Designing a nanobody against a Carnobacterium acyl-CoA thioester hydrolase

The starting design is a 113-residue nanobody that rests its CDR1 and CDR2 loops against helices and adjoining loops of its target, a Carnobacterium acyl-CoA thioester hydrolase of the YbgC/YbaW family. Every structure here is predicted, and every verdict on binding comes from scoring those predictions rather than from measurement.

The target, possibly one domain of the protein: MKLEPYYRKVFFYETDQMGIVHHSNVIRWFEEARFDLLDQLGYGSGFLEEEGLGSPVLDVACQYKTMVRFNDELTIRIGVKSNSSARLTFNYLVLHGDKIAASGETTHCFINKAGKIISLKRQYPVLYQTLEQLKEENK

The starting binder: DVQLVESGGGLVQPGGSLRLSCAASESFFRARYDAWYRQGPGEQRELVAVILRNGFTIYADSVKGRFTISRDNAKNMVYLLMSNLRPEDTAVYYCNRDNGEPWGQGTQVTVSS

Folding the sequences together gives this model.
Amino acid sequence: MKLEPYYRKVFFYETDQMGIVHHSNVIRWFEEARFDLLDQLGYGSGFLEEEGLGSPVLDVACQYKTMVRFNDELTIRIGVKSNSSARLTFNYLVLHGDKIAASGETTHCFINKAGKIISLKRQYPVLYQTLEQLKEENK
Amino acid sequence: DVQLVESGGGLVQPGGSLRLSCAASESFFRARYDAWYRQGPGEQRELVAVILRNGFTIYADSVKGRFTISRDNAKNMVYLLMSNLRPEDTAVYYCNRDNGEPWGQGTQVTVSS
Repeated sequence: MKLEPYYRKVFFYETDQMGIVHHSNVIRWFEEARFDLLDQLGYGSGFLEEEGLGSPVLDVACQYKTMVRFNDELTIRIGVKSNSSARLTFNYLVLHGDKIAASGETTHCFINKAGKIISLKRQYPVLYQTLEQLKEENK
Repeated sequence: DVQLVESGGGLVQPGGSLRLSCAASESFFRARYDAWYRQGPGEQRELVAVILRNGFTIYADSVKGRFTISRDNAKNMVYLLMSNLRPEDTAVYYCNRDNGEPWGQGTQVTVSS
């Protein structure tokens, strides 16, 4: 599957007065990469709005390997780690040049407007099967 | 809403081939995917093959290696090339686009043994 990595630069507002990135911003970069992936597949933020769905984050994990600074150029790679009818886990690598700056995972479910967890496999089988193929390619 | 018209079905011997066609009333512009489904007698409709906006293809395990989905955006056509057909592939085949309603009439594929 020919998906592009997510590319971004560290912005000034993401750093402290020494130009070092506050650790919380890496979690925001995971979100950016996730929606970039979904946009490439046609399931971006517009899809959730049109279908009346929410996709709350259930878990976030992040490991910090090296510091990144203002104006550093980053490549964020995202993959599907696990996929079930009710839960979806992505994994992430934040790259600065050849070095891993951070890695992590997020786990999500999907809910309707009533706040009920929906079965992605049952209600959105094409999206479910797309995620299955991405999971297989991530191994 | 987009209208989708299936054609190309027929009677075929096991091991044979068919190409199904799906004519869309609108170009593939804002949709997420085109897909083929099938429904056998007394069965629920099942997903067979998908072609995503970015051109990636996804297949049900039962048809991997035997079926190929493709899209010709200039002609507003979606195709399903079916090879090495088996009696289990006997069904009415439907195409669908994620924003499209209603479902078409489908095209019957019968693989007789």

Numbering runs sequentially along each chain, without an antibody scheme. In the binder's CDR1, Arg32 lies against the target's Gly42, Tyr43 and Phe47 and forms a salt bridge with Glu50. Binder residues Tyr33, Leu47 and Val50 gather around the target's Val126. In CDR2, Phe56 covers the target's Met1, Lys2 and Leu3, Thr57 makes a backbone hydrogen bond to Gln133, and Ile58 rests on Gln129 and Thr130. Each mutant is made from the running best, initially this design, and compared with it.

Problem. The binder's Tyr33 packs against the target's Val126. What happens when Y33F removes its hydroxyl?

Solution. The mutant ranks lower. Phe33 still touches Val126, so the contacts do not explain the drop, though the hydroxyl may suit a partly polar setting.

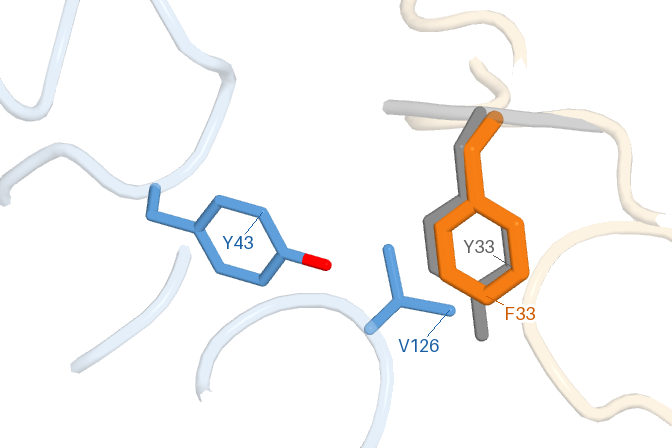
Y33F beside the target's Tyr43 and Val126, with the old side chain gray, the new one orange and target residues blue. In every panel, a dashed line is a polar contact in that particular model; the text counts only contacts that most of the models share.

Problem. Can a flexible chain, through Y33M, stand in for that same ring against Val126?

Solution. This mutant scores far below the running best, and the model cannot place it with confidence. Methionine is hydrophobic too, but probably lacks the broad, rigid shape that supports this loop.

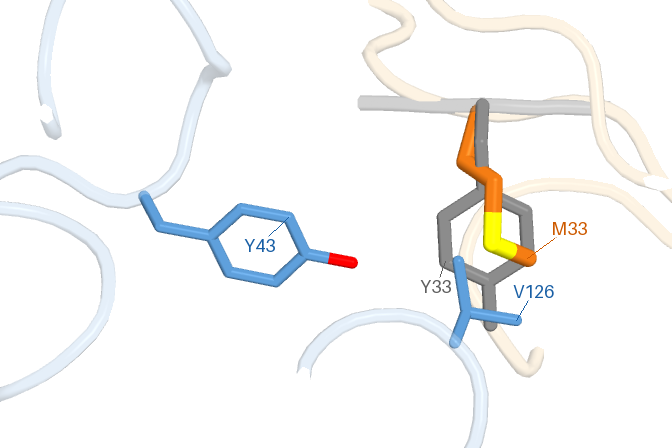
Y33M overlaid on the earlier design's pose, near the target's Tyr43 and Val126.

Problem. The binder's Arg32 lies along the target's Gly42, Tyr43 and Phe47 and pairs with Glu50. How does the nonpolar substitution R32L fare?

Solution. It ranks far lower, with no reliable docking. Arginine offers a long stem for packing and a charged tip for Glu50, and leucine presumably replaces only part of the first.

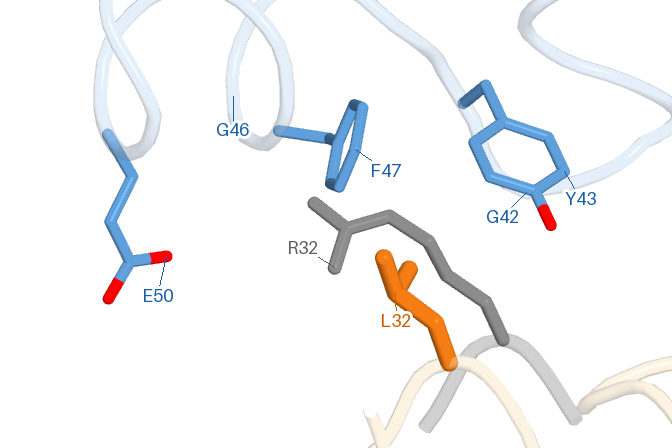
R32L with the target's Gly42, Tyr43, Phe47 and Glu50.

Problem. Two of Arg32's target partners, Tyr43 and Phe47, are aromatic. What does a ring do here, in R32Y?

Solution. By the model, the mutant is much less likely to bind, and its position is uncertain. Any ring packing it offers apparently cannot make up for arginine's charge and shape.

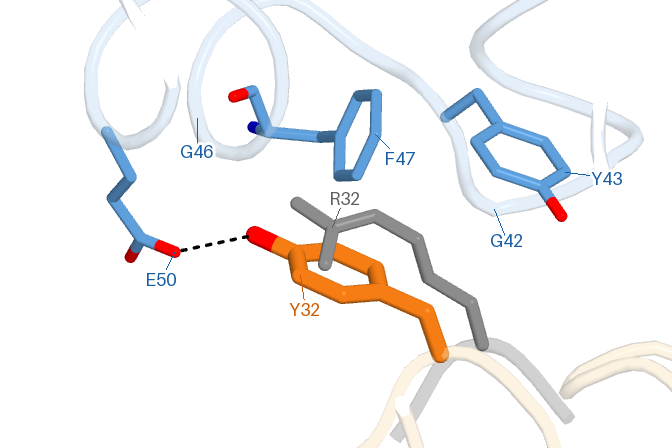
R32Y beside the target's Gly42, Tyr43, Phe47 and Glu50.

Problem. R32M keeps a long, flexible chain where Arg32 crosses the target's Phe47 toward Glu50, but removes the charge. What follows?

Solution. The mutant scores far below the running best and again lacks a dependable pose. Leucine, tyrosine and methionine differ in shape but are all neutral, which suggests that the salt bridge is an important anchor.

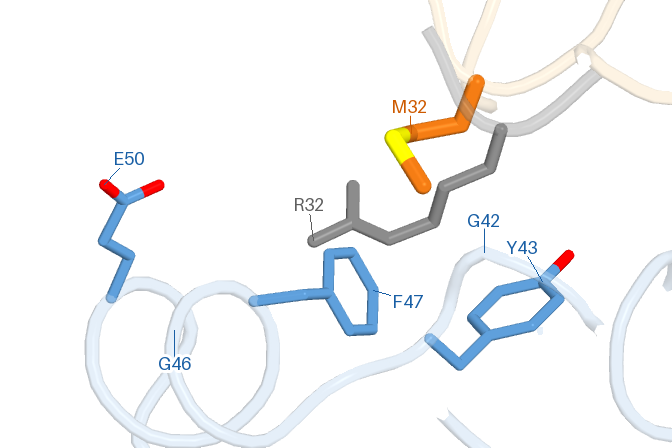
R32M among the target's Gly42, Tyr43, Phe47 and Glu50.

Problem. The binder's Thr57 bonds to the target's Gln133 through its backbone. What does the longer polar side chain of T57Q change?

Solution. The ranking is about the same, and the starting design stays. Gln57 has no consistent contact with the target, so that hydrogen bond seems to count for little at this stage.

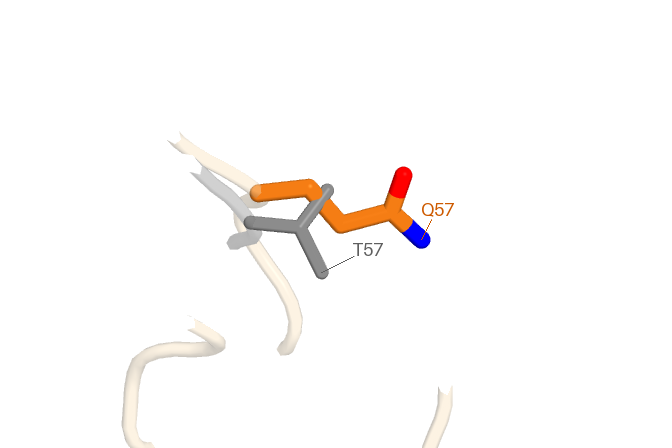
T57Q, with no target residue near enough to be drawn.

Problem. Leu52, in the binder's CDR2, only grazes the target's Leu41, Val126 and Thr130. What comes of shortening it with L52V?

Solution. The mutant ranks lower and cannot be docked confidently. Leucine may fill space between these target residues, or support its own loop, in a way that light contacts understate.

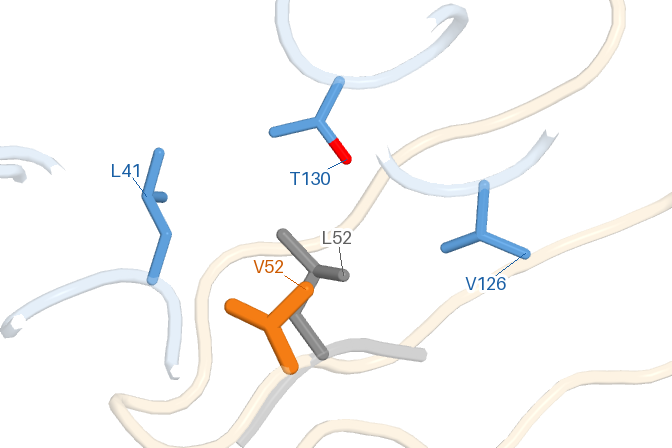
L52V near the target's Leu41, Val126 and Thr130.

Problem. In the binder, Thr57 has its backbone bond to the target's Gln133, while Asp98 in CDR3 has no lasting target contact. How do T57L and D98N fare together?

Solution. The mutant ranks higher and becomes the running best, carrying both substitutions forward. Leu57 keeps the backbone bond and Asn98 remains out of steady contact, but the binder's Asn99 now hydrogen-bonds to the backbone of the target's Gln123 and packs against Tyr124. Removing a charge may let CDR3 settle closer, although neither substitution can be credited alone.

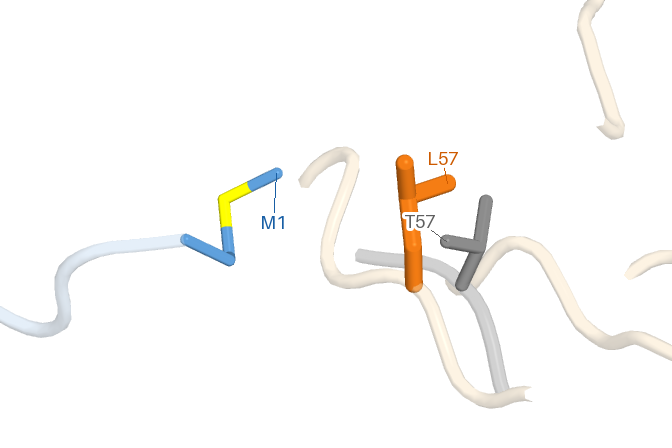
The T57L substitution, with the target's Met1.

Problem. Phe28, in the binder's CDR1, makes no regular contact with the target. What does F28I do?

Solution. The mutant scores level with the running best and is not kept. Ile28 also stays clear of the target, so this position probably contributes little to the interface.

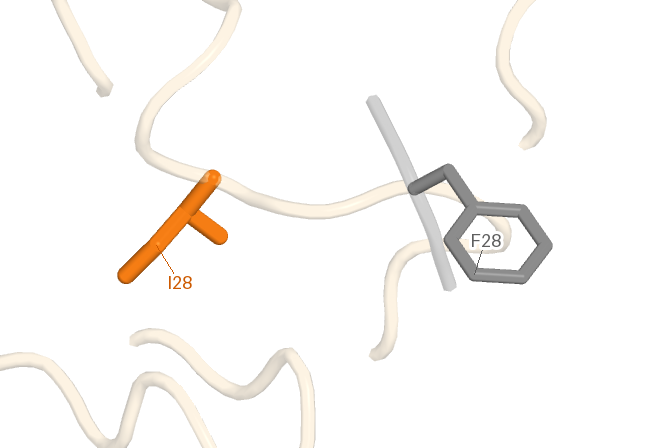
F28I, with the previous binder overlaid on the new pose and no target residue close enough to show.

Problem. The binder's Ile58 rests on the target's Gln129 and Thr130. What is the effect of trimming one carbon with I58V?

Solution. This mutant is more likely to bind, by the model, and becomes the running best. Val58 keeps both partners and adds Gln133, to which the binder's Tyr59 now makes a backbone hydrogen bond. The smaller side chain plausibly lets this stretch lie closer to the target helix.

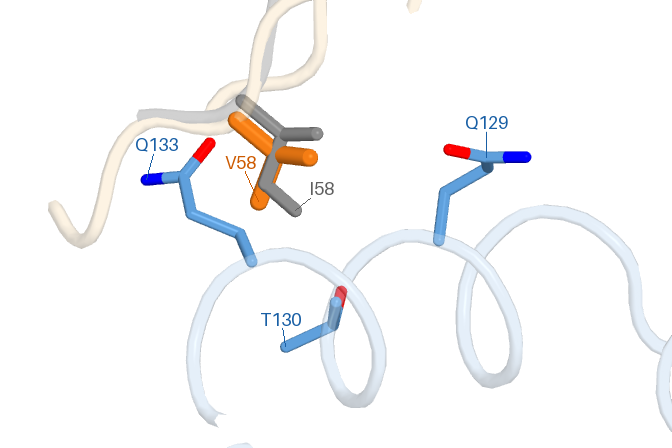
I58V against the target's Gln129, Thr130 and Gln133.

Problem. The binder's Arg32 retains its packing and Glu50 salt bridge, and by now also bonds to the backbone of the target's Gly42. Its neighbour Tyr33 touches Val126. What happens with R32L and Y33E combined?

Solution. The mutant ranks lower. Leu32 packs against Gly42, Tyr43 and Phe47 but loses the polar links. Glu33 touches Val126 and both packs against and hydrogen-bonds to the target's Tyr43, which the binder's Leu52 also reaches. These gains seem not to repay the losses. A pose survives here, unlike with R32L alone, but the background has also changed, so Glu33 cannot be given the credit.

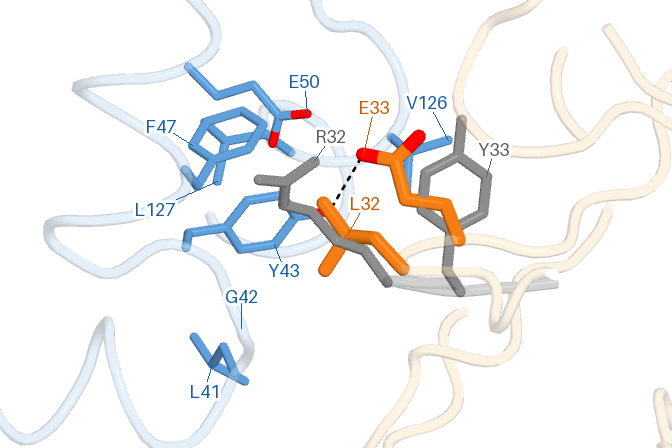
R32L and Y33E with target residues including Gly42, Tyr43, Phe47, Glu50 and Val126.

Problem. The binder's Leu57 meets the target's Gln133 through its backbone. How does a large ring, L57Y, affect the design?

Solution. It scores below the running best. Tyr57 keeps its own backbone bond, but the binder's Val58 and Tyr59 both lose Gln133. The ring may shift the local backbone, so that the cost falls on its neighbours.

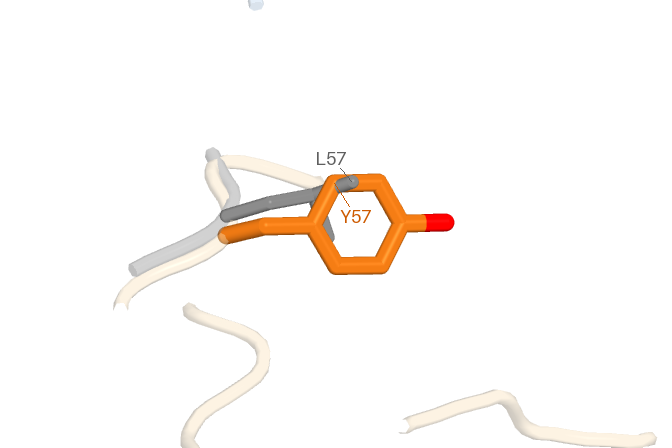
L57Y, with no target residue within drawing distance.

Problem. The binder's Arg32 spans the target's Gly42, Tyr43, Phe47 and Glu50, while its Asn54 touches Gln40 and bonds to that residue's backbone. What do R32S and N54Q do together?

Solution. By the model, binding becomes far less likely, and no trustworthy pose emerges. Serine has neither arginine's reach nor its charge, making it the natural suspect, but this pair alone cannot separate the effects.

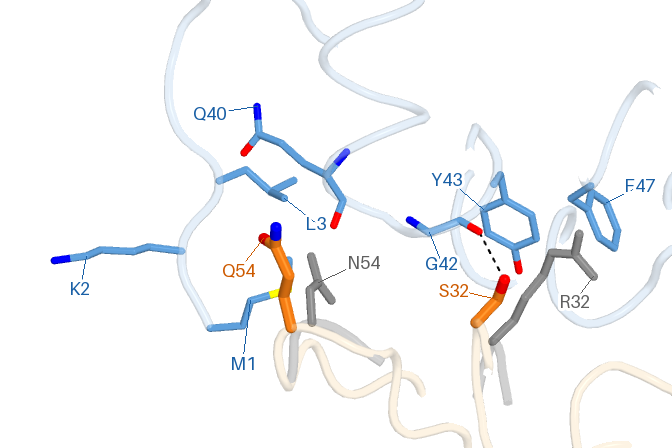
R32S and N54Q with target residues including Met1, Gln40, Gly42, Tyr43 and Phe47.

Problem. What about N54Q by itself, lengthening the binder's amide that bonds to the backbone of the target's Gln40?

Solution. The mutant ranks about even, leaving the running best unchanged. Gln54 gives up the hydrogen bond but packs against both Gln40 and Met1, apparently a fair exchange. This points to R32S as the main cause of the previous drop.

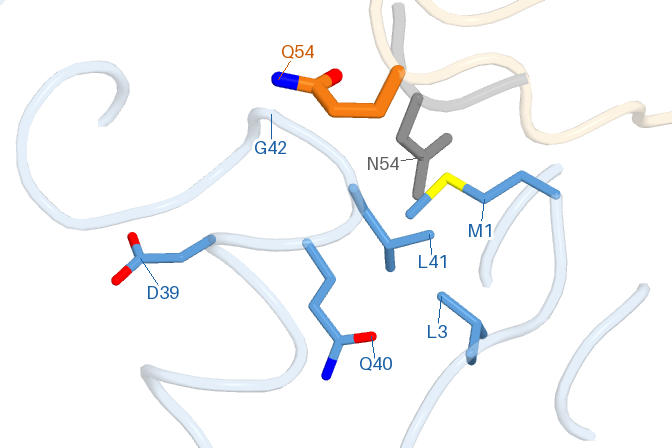
N54Q near target residues including Met1, Gln40 and Leu41.

Problem. In the running best, the binder's Leu52 packs against the target's Leu41. How does L52D, similar in size but charged, compare?

Solution. It ranks far lower, and the model finds no convincing placement. A carboxylate beside Leu41 would probably have to shed water without gaining a compensating partner.

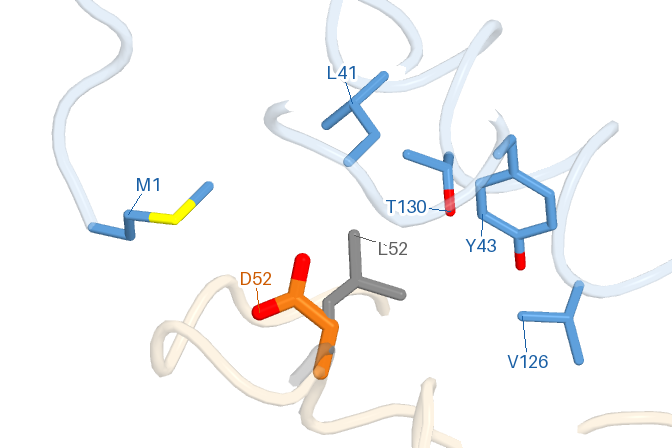
L52D with target residues including Leu41, Tyr43, Val126 and Thr130.

Problem. L52M keeps the position nonpolar but unbranches the side chain that touches the target's Leu41. What is the result?

Solution. The mutant scores below the running best. Met52 packs against the target's Tyr43 and Thr130 instead of Leu41, and the binder's Asn99 loses its bond to Gln123. Since valine also ranks lower, leucine's shape appears to matter as well as its hydrophobicity.

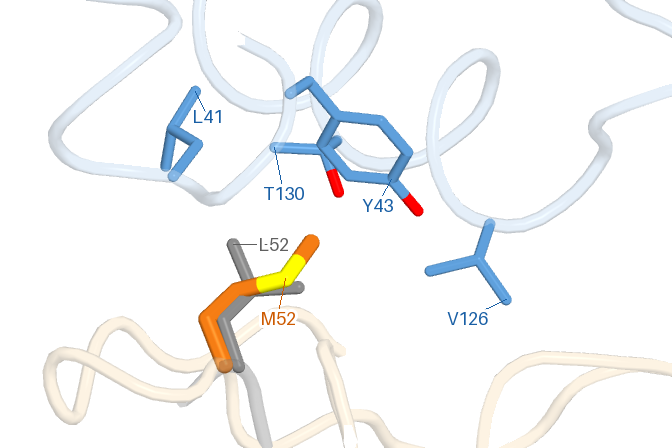
L52M among the target's Leu41, Tyr43, Val126 and Thr130.

Problem. The binder's Phe56 now lies against the target's Leu3, Thr130, Leu134 and Glu137. What happens when F56M replaces the ring with a flexible chain?

Solution. The mutant ranks higher and takes over as the running best. Met56 packs against Thr130, Gln133 and Leu134, and the binder's Asn54 gains the target's Met1. The improvement comes even though Leu52 eases away from Leu41 and Tyr59 loses its bond to Gln133. Methionine may follow the helix surface better than a rigid ring does.

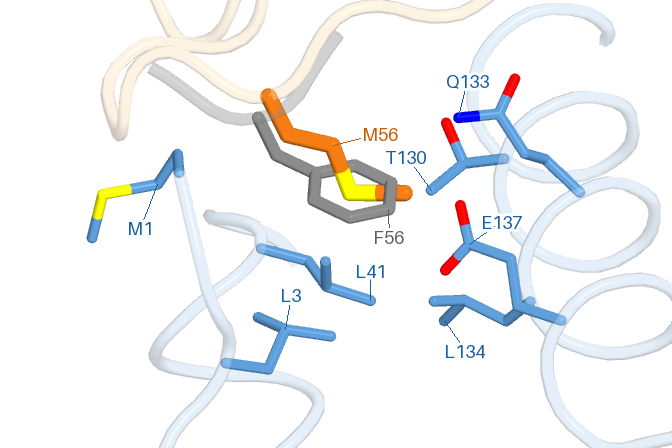
F56M with target residues including Leu3, Thr130, Gln133, Leu134 and Glu137.

Problem. With Met56 in place, the binder's Leu52 only brushes the target's Leu41, Val126 and Thr130. How does L52D fare in this setting?

Solution. It scores far below the running best, once more without a reliable pose. Even with so little direct contact, the surroundings seem too nonpolar for a charge.

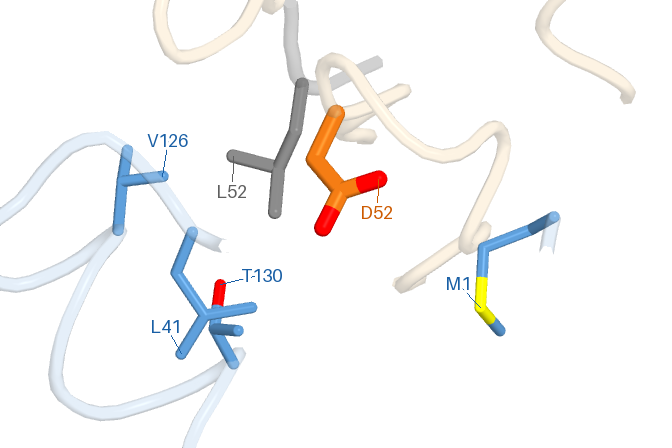
L52D beside the target's Met1, Leu41, Val126 and Thr130.

The best design overall carries F56M, T57L, I58V and D98N. It ranks far higher than the start, and its interface is predicted with confidence.

Its sequence: DVQLVESGGGLVQPGGSLRLSCAASESFFRARYDAWYRQGPGEQRELVAVILRNGMLVYADSVKGRFTISRDNAKNMVYLLMSNLRPEDTAVYYCNRNNGEPWGQGTQVTVSS

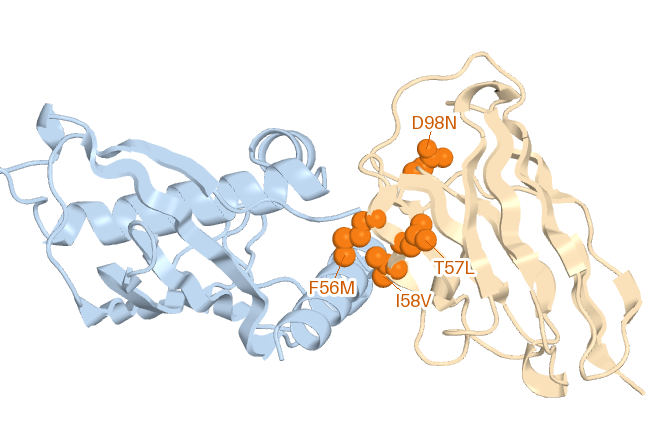
The whole final complex, with the target pale blue, the binder pale orange and side chains that differ from the start as orange spheres.

For this target, the predictions favor arginine at binder position 32, where it packs along the target's Gly42, Tyr43 and Phe47, bonds to the Gly42 backbone and pairs with Glu50. They favor tyrosine at binder position 33, joining Leu47 and Val50 around the target's Val126, and leucine at 52, however light its contacts look.

Along the target helix from Gln129 to Leu134, they favor modest nonpolar side chains: methionine at binder position 56 and valine at 58, with Leu57 supplying a backbone bond to Gln133. Either asparagine or glutamine serves at 54, beside the target's Gln40. The binder's Asn99 bonds to the target's Gln123 backbone, a contact that arrives with T57L and D98N together. The changes to avoid, by these predictions, are a neutral residue at 32, replacing the tyrosine at 33, a bulky ring at 57, and a change of shape or especially a negative charge at 52.